# A minibinder sheet against a bacterial dual specificity phosphatase

A phenylalanine projects from a helix of this bacterial dual specificity protein phosphatase family protein, offering an aromatic surface beside charged neighbors. A 66-residue minibinder lays a four-stranded sheet across it. All structures and effects described here are computed predictions, and none has been confirmed by experiment.

Target sequence: MMKPQIYRIKDIGPGLLSVMAKPVAGEWLDEDFRFYKDSGISLIVSLLEDMEAFELGLQGEKEIAERHGIAFLSFPVADRGLPESFFGFKAFVSSLHHQIKGGAHAAVHCRAGIGRSGLTAAAVLLHEGFTPEDAFALISEVRRCPVPDTDEQRRWLIENRRDLFEREKISKF

Starting binder: QEEEEDDEEEIFEFNIKDDDGNDVSILVVILIFGDRVVIAIVVNVFKENGVSTKFTPFEFDLRRRR

Backbone model:
Amino acid sequence: MMKPQIYRIKDIGPGLLSVMAKPVAGEWLDEDFRFYKDSGISLIVSLLEDMEAFELGLQGEKEIAERHGIAFLSFPVADRGLPESFFGFKAFVSSLHHQIKGGAHAAVHCRAGIGRSGLTAAAVLLHEGFTPEDAFALISEVRRCPVPDTDEQRRWLIENRRDLFEREKISKF
Amino acid sequence: QEEEEDDEEEIFEFNIKDDDGNDVSILVVILIFGDRVVIAIVVNVFKENGVSTKFTPFEFDLRRRR
């Protein structure tokens, strides 16, 4: 039985941000989730769309995770795509960063843990002061492959960095 | 400590009990970004035999309501 690969990206306060490939569906799925729990994962984020998860045999993933005491959040993003709602994504990432900073070990997955997961993990790292370029470089180094999957995903985070973080602080007067 | 850019984000965390006595963690994220407001709620319910989690975003475009 092969052990699942959990790619530890960065400690954030007492918590940890990781990425991984999707769980392998089949007879060992429950044992893989026990391994996730024993490895310290407290939160799984799936970026799979519902039909994609069904086709991959993962329509029950939330229930399996929760049965093992692992919180489960879904934020569907089309394969090789971008979040449909920019501000929905921003709010989700802010909530994710806050949970990690509070001590969660969050593992983010899509299909391969490279494209959509790389984009999402990089967005979390922006809250830690990374540039998009440095965030993708760190994730690529840990994952040992280019991250994210597509130039569109990479450019999207770079081009929206200002809208994500560039706000005038007016309240000081 | 890293310097944060402030885009008018507020985060509120509440720890309560539900009617069954389970511990409940509620995280509320409020983003104000120009004429847009996003309120996102994450609820974690810690049960004897697991956890239940839900993320619910609400988006408002104030420009479209003028």

The phenylalanine is target Phe87, initially covered by binder Phe33, Arg36 and Val38. Each variant mutates the best binder so far, called the reference, and is compared with it.

## The helical face and its rim

The first variant is I11V/V29F/F55Y. Binder Ile11 rests on target His98, Val29 on target Ser95, and Phe55 on target Phe75 and Phe92. After these mutations, the binder is predicted to bind about as before, and the reference stands. Val11 keeps its partner, Phe29 adds target Ser94 and His98, and Tyr55 trades target Phe75 for a hydrogen bond to the Phe92 backbone. Binder Glu9 loses its hydrogen bond to target Ser94, so gains and losses may cancel.

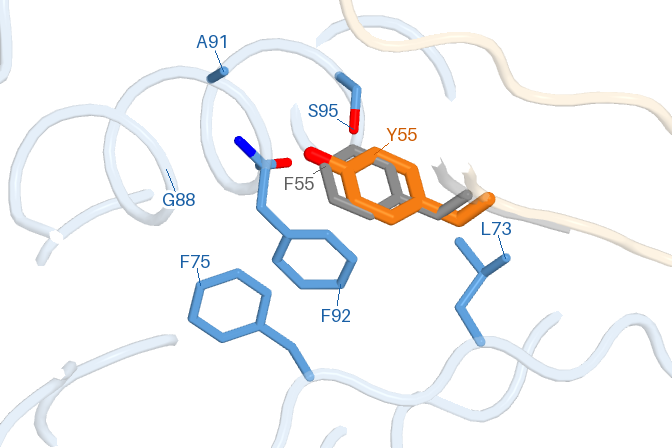
F55Y near target Phe75 and Phe92, with the old side chain gray, the new one orange and target residues blue. These views use one predicted model apiece and draw its polar contacts as dashes; the discussion ignores those that don't recur across predictions.

In E10F/L31V, binder Glu10 has no lasting partner, while Leu31 lies against target Lys90 and Ala91. The modelled interaction is essentially undisturbed, and neither mutation is kept. Phe10 finds no partner either, and Val31 preserves the leucine's contacts, suggesting that a smaller aliphatic group suffices.

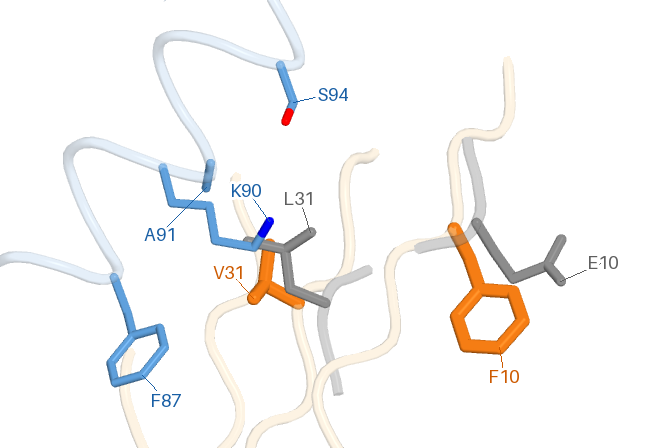
L31V and E10F, with target Phe87, Lys90 and Ala91.

E9K/L31M/E59D alters the same leucine and two hydrogen-bonding glutamates: binder Glu9 reaches target Ser94, and Glu59 reaches target Ser85 and the Gly88 backbone. Against the reference, the predicted binding outcome is a loss. No reliable bound arrangement emerges, so contacts cannot explain it, although a lysine near target Lys90 could be repelled.

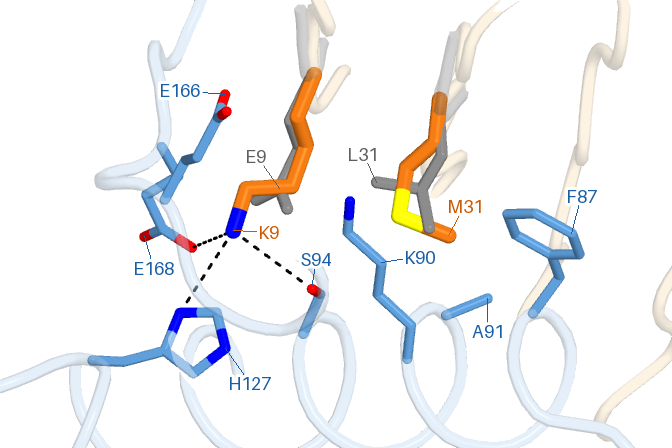
E9K and L31M, with target Phe87, Lys90 and Ser94.

E2L/L27V/E59F replaces binder Glu59 again, along with the unengaged Glu2 and with Leu27, which spans target Ser95, His98 and Gln99. After these mutations, the binder is expected to bind much as before, and the reference stays. Leu2 meets target Ile170, Val27 retains only His98, and Phe59 leans on target Gly88 without the glutamate's hydrogen bonds. New nonpolar contact may offset what is surrendered.

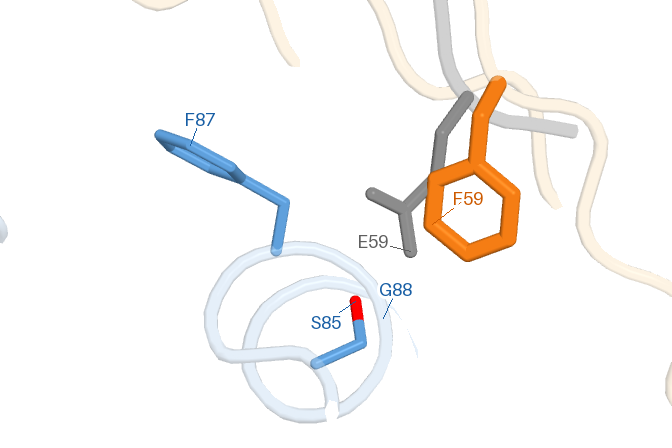
E59F beside target Ser85, Phe87 and Gly88.

In E13D/N49D/F58L, binder Glu13 hydrogen-bonds to target His98, Asn49 grazes target Glu66 and Arg67, and Phe58 has no regular contact. Due to these mutations, the computed interaction is reinforced, and the variant becomes the reference. Asp13 keeps the histidine bond, and binder Ala40 now meets target Ala91. A shorter acid may hold that bond with less loss of flexibility, but no mutation can be credited alone.

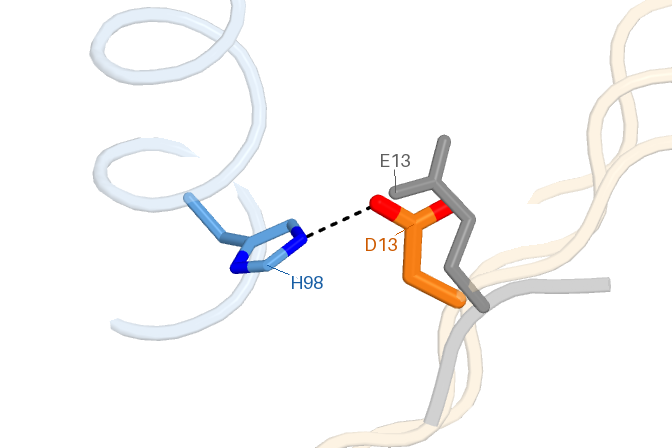
E13D beside target His98.

## Target Leu73 and the surroundings of Lys90

V42I enlarges a binder valine that only brushes target Leu73, Ser95 and Gln99 in the reference. The predicted binding outcome is a gain, and the mutation is carried forward. Ile42 settles against target Leu73. Its extra methylene probably closes a gap while preserving the beta branching that suits a strand.

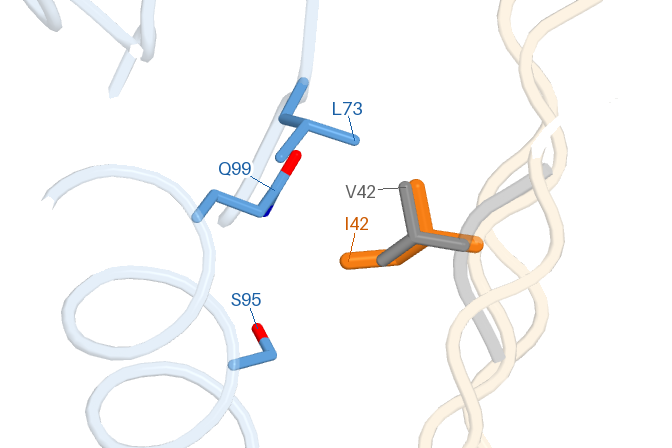
V42I among target Leu73, Ser95 and Gln99.

E9V removes the binder carboxylate that hydrogen-bonds to target Ser94. After this mutation, the binder is predicted to bind more loosely. Val9 touches target Glu168, binder Leu31 shifts from target Ala91 to Phe87, and binder Thr53 loses its bond to the target Phe72 backbone. In this setting, the new packing apparently fails to repay the lost hydrogen bonds.

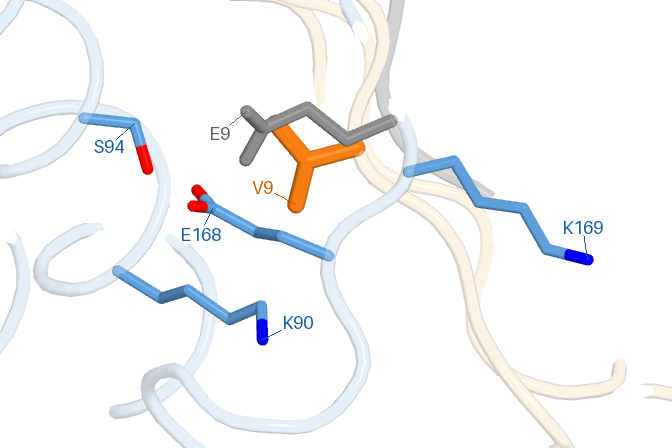
E9V with target Lys90, Ser94 and Glu168.

D7E/L31Y/I42V/N44W spans three binder strands. Asp7 currently lacks a stable partner, Leu31 contacts target Lys90 and Ala91, Ile42 contacts target Leu73, and Asn44 skims target Ala71 and Gln99. Due to these mutations, the modelled interaction is severely undermined, and the binder cannot be placed with confidence. Undoing V42I plausibly contributes, and the larger aromatic rings may crowd the interface.

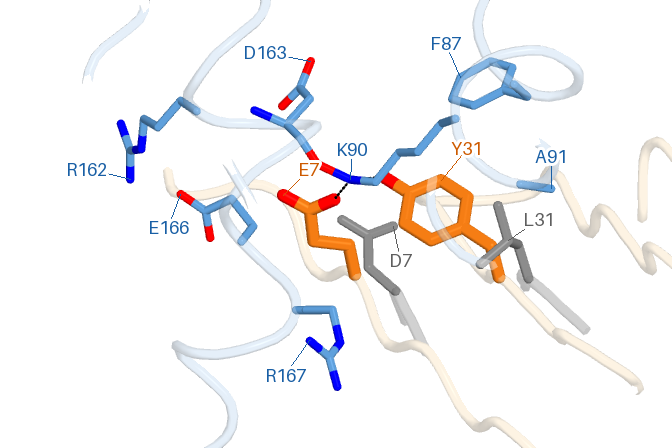
L31Y and D7E, with target Phe87, Lys90, Ala91 and Arg167.

D7I/E8Y replaces two acids on the binder's first strand, neither in sustained contact with the target. Relative to the reference, the computed binding outcome is a gain, and both mutations are kept. Ile7 nestles against target Phe87, Lys90 and Asp163, Tyr8 stays unengaged, and binder Glu9 gains a salt bridge to target Lys90. Covering the target's aromatic ring and lysine stem is a plausible benefit, although the isoleucine is not tested alone.

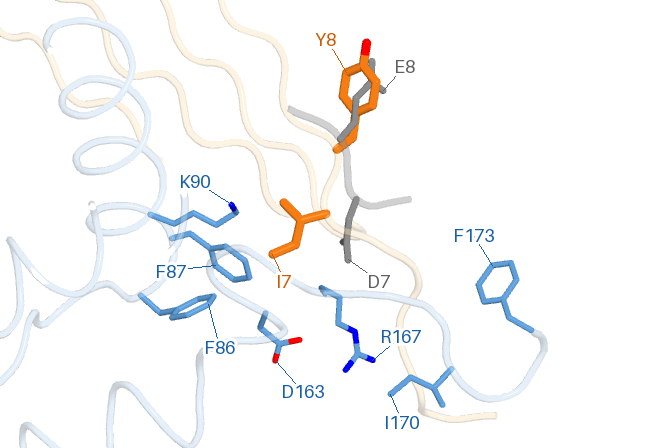
D7I and E8Y, with target Phe87, Lys90 and Asp163.

In E9M/D13S/L31Y/V38Y, binder Glu9 starts out bonded to target Lys90 and Ser94, and Asp13 to target His98. Binder Leu31 and Val38 share target Phe87, with the leucine also touching Lys90 and Ala91. After these mutations, the binder is expected to bind far more loosely. Met9 and Ser13 make only glancing contact, Tyr31 loses target Ala91, and Tyr38 spreads over target Phe87, Gly88 and Ala91. Lost polar bonds and added bulk against the helix could both be responsible.

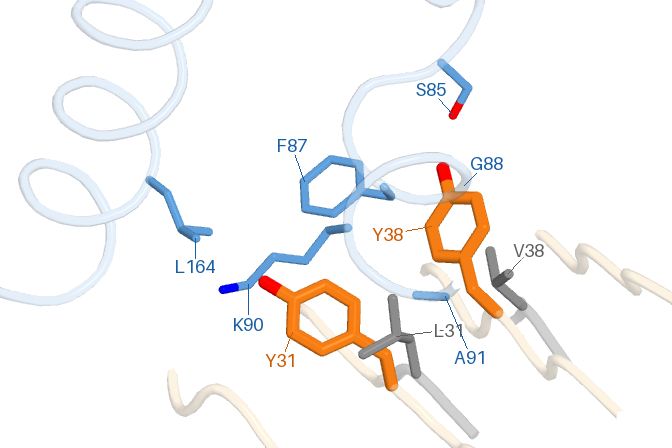
L31Y and V38Y near target Phe87, Gly88, Lys90 and Ala91.

E5F/I42L changes binder Glu5, a loop residue without a firm partner, and Ile42, which sits on target Leu73. Due to this pair, the predicted interaction is greatly undermined. Phe5 hardly reaches target Arg167. Leu42 keeps target Leu73 and adds Gln99, while binder Leu27 loses Gln99 and binder Phe55 loses Leu73. Moving the branch point may displace these neighbors, though the loop mutation could also matter.

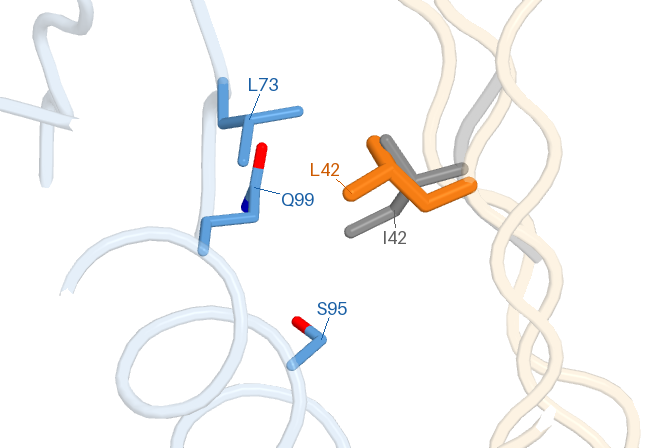
I42L among target Leu73, Ser95 and Gln99.

I7E/D13E/I42V/S52E replaces binder Ile7, on target Phe87, Lys90 and Asp163, along with Asp13 on target His98, Ile42 on target Leu73, and Ser52 at the fringe of target Glu66. The predicted binding outcome, set against the reference, is a large loss. Glu7 forms salt bridges with target Lys90 and Arg167 but leaves Phe87, while the other mutated positions keep their partners. Exposed ion pairs may be poor compensation for the packing of two isoleucines.

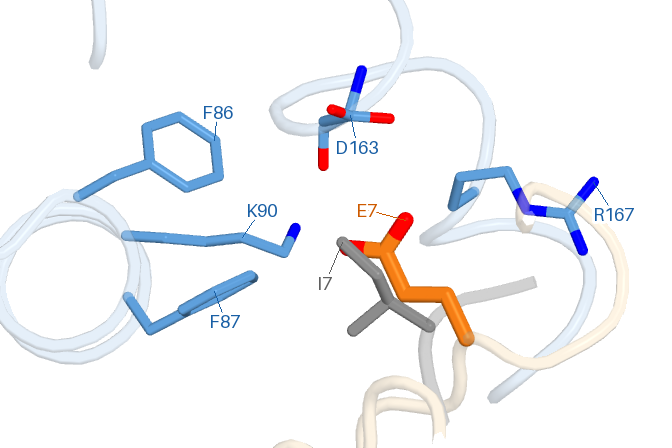
I7E with target Phe87, Lys90, Asp163 and Arg167.

## The edges of the sheet and the target's C-terminal segment

E3P alters a binder loop residue in fleeting contact with target Arg167. After this mutation, predicted binding is about as before, and the reference is unchanged. Pro3 has no persistent contact, although binder Ile11 picks up target Ser94. The glutamate seems to contribute little.

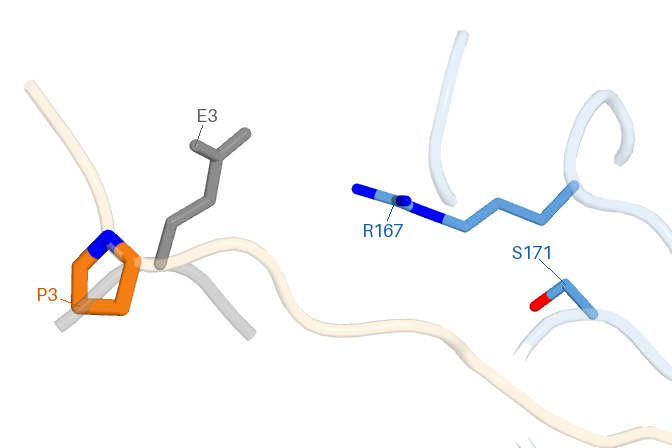
E3P with target Arg167 and Ser171.

D6N neutralizes binder Asp6, which lightly brushes target Arg167 and Lys169. The computed interaction is largely undisturbed, and the mutation is not retained. Asn6 holds no partner, while binder Ile7 adds target Leu164. This loop charge appears dispensable.

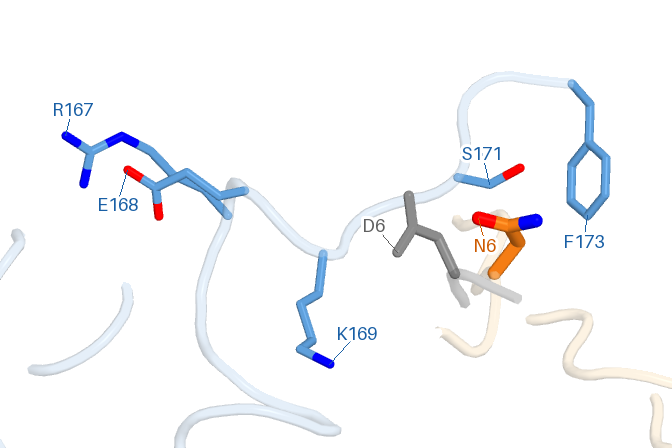
D6N with target Arg167, Glu168 and Lys169.

E3Y/V29S/V51Y changes binder Glu3 again, together with two valines. Val29 rests on target Ala91 and Ser95, while Val51 shares a backbone hydrogen bond with target Glu66 and fits against it, Gly69, Ile70 and Ala71. Compared with the reference, the expected binding outcome is a heavy loss. No dependable complex is available to explain it. Serine may weaken the nonpolar contact with the helix, and tyrosine may be too large for the valine's niche.

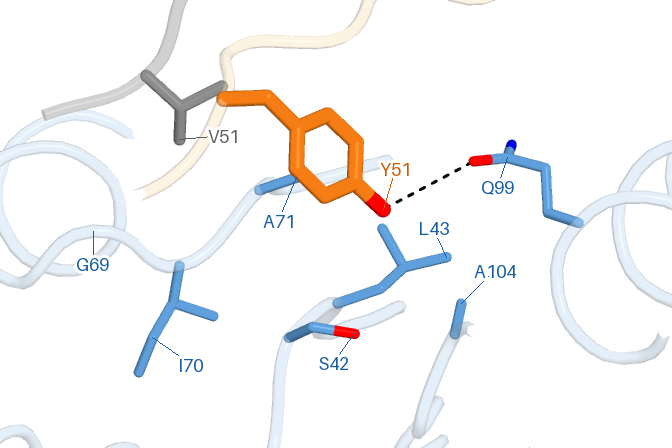
V51Y near target Gly69, Ile70 and Ala71.

In E5D/E9V/E10F/P57I, only binder Glu9 has established partners beforehand, target Lys90 and Ser94. After these mutations, the binder is predicted to bind tighter, and all four are kept. Binder Val9 forms backbone hydrogen bonds with target Lys169 and Ser171 and lies against Ile170, while binder Ile7 pairs with the backbone of target Arg167 and Lys169. Asp5 makes a backbone hydrogen bond to target Arg167, Phe10 covers target Ser171 and Phe173, and Ile57 reaches target Phe75.

The binder's first strand thus pairs with the target's C-terminal strand. E9V alone is unfavorable in an earlier reference, so valine's preference for strands may pay off only with suitable neighbors, such as binder Ile7, Tyr8 and Phe10.

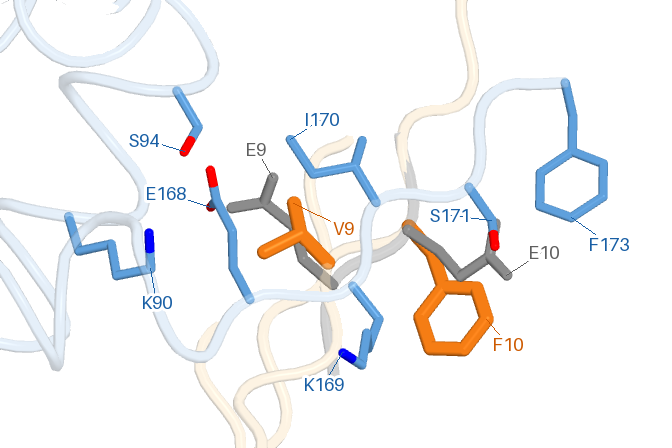
E9V and E10F, with target Lys169, Ile170, Ser171 and Phe173.

## The interface as a whole

This last variant is the best overall, with a confidently modelled interface and much better predicted binding than the start. It carries E5D/D7I/E8Y/E9V/E10F/E13D/V42I/N49D/P57I/F58L.

Final binder: QEEEDDIYVFIFDFNIKDDDGNDVSILVVILIFGDRVVIAIIVNVFKEDGVSTKFTILEFDLRRRR

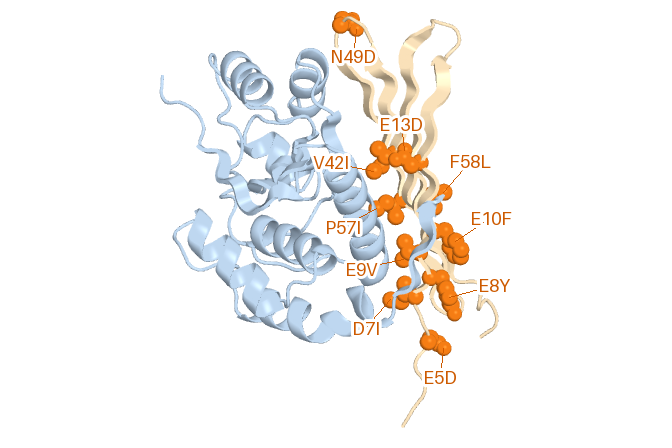
The final complex, with the target pale blue, the binder pale orange and side chains that differ from the start as orange spheres.

The predictions favor a sheet that covers the target's helical face and offers an edge to its C-terminal strand. Binder Ile7, Val9 and Ile11 supply backbone pairing along target Arg167 to Phe173, with aromatic residues at binder positions 8, 10 and 12 lying against that segment. On the face, the favored design has isoleucine at 7 near target Lys90, isoleucine at 42 on target Leu73, and compact aliphatic groups at 31 and 38 around target Phe87. Binder Val51, Thr53, Phe55 and Ile57 line the far edge, and a short acid at 13 meets target His98.

The predictions disfavor removing binder Glu9 unless strand pairing replaces its bonds. They also caution against glutamate at 7, serine at 29, leucine at 42 and tyrosine at 31, 38 or 51, although each appears only alongside other mutations. Close nonpolar fit and backbone pairing seem to suit this target better than added bulk at the center of the interface.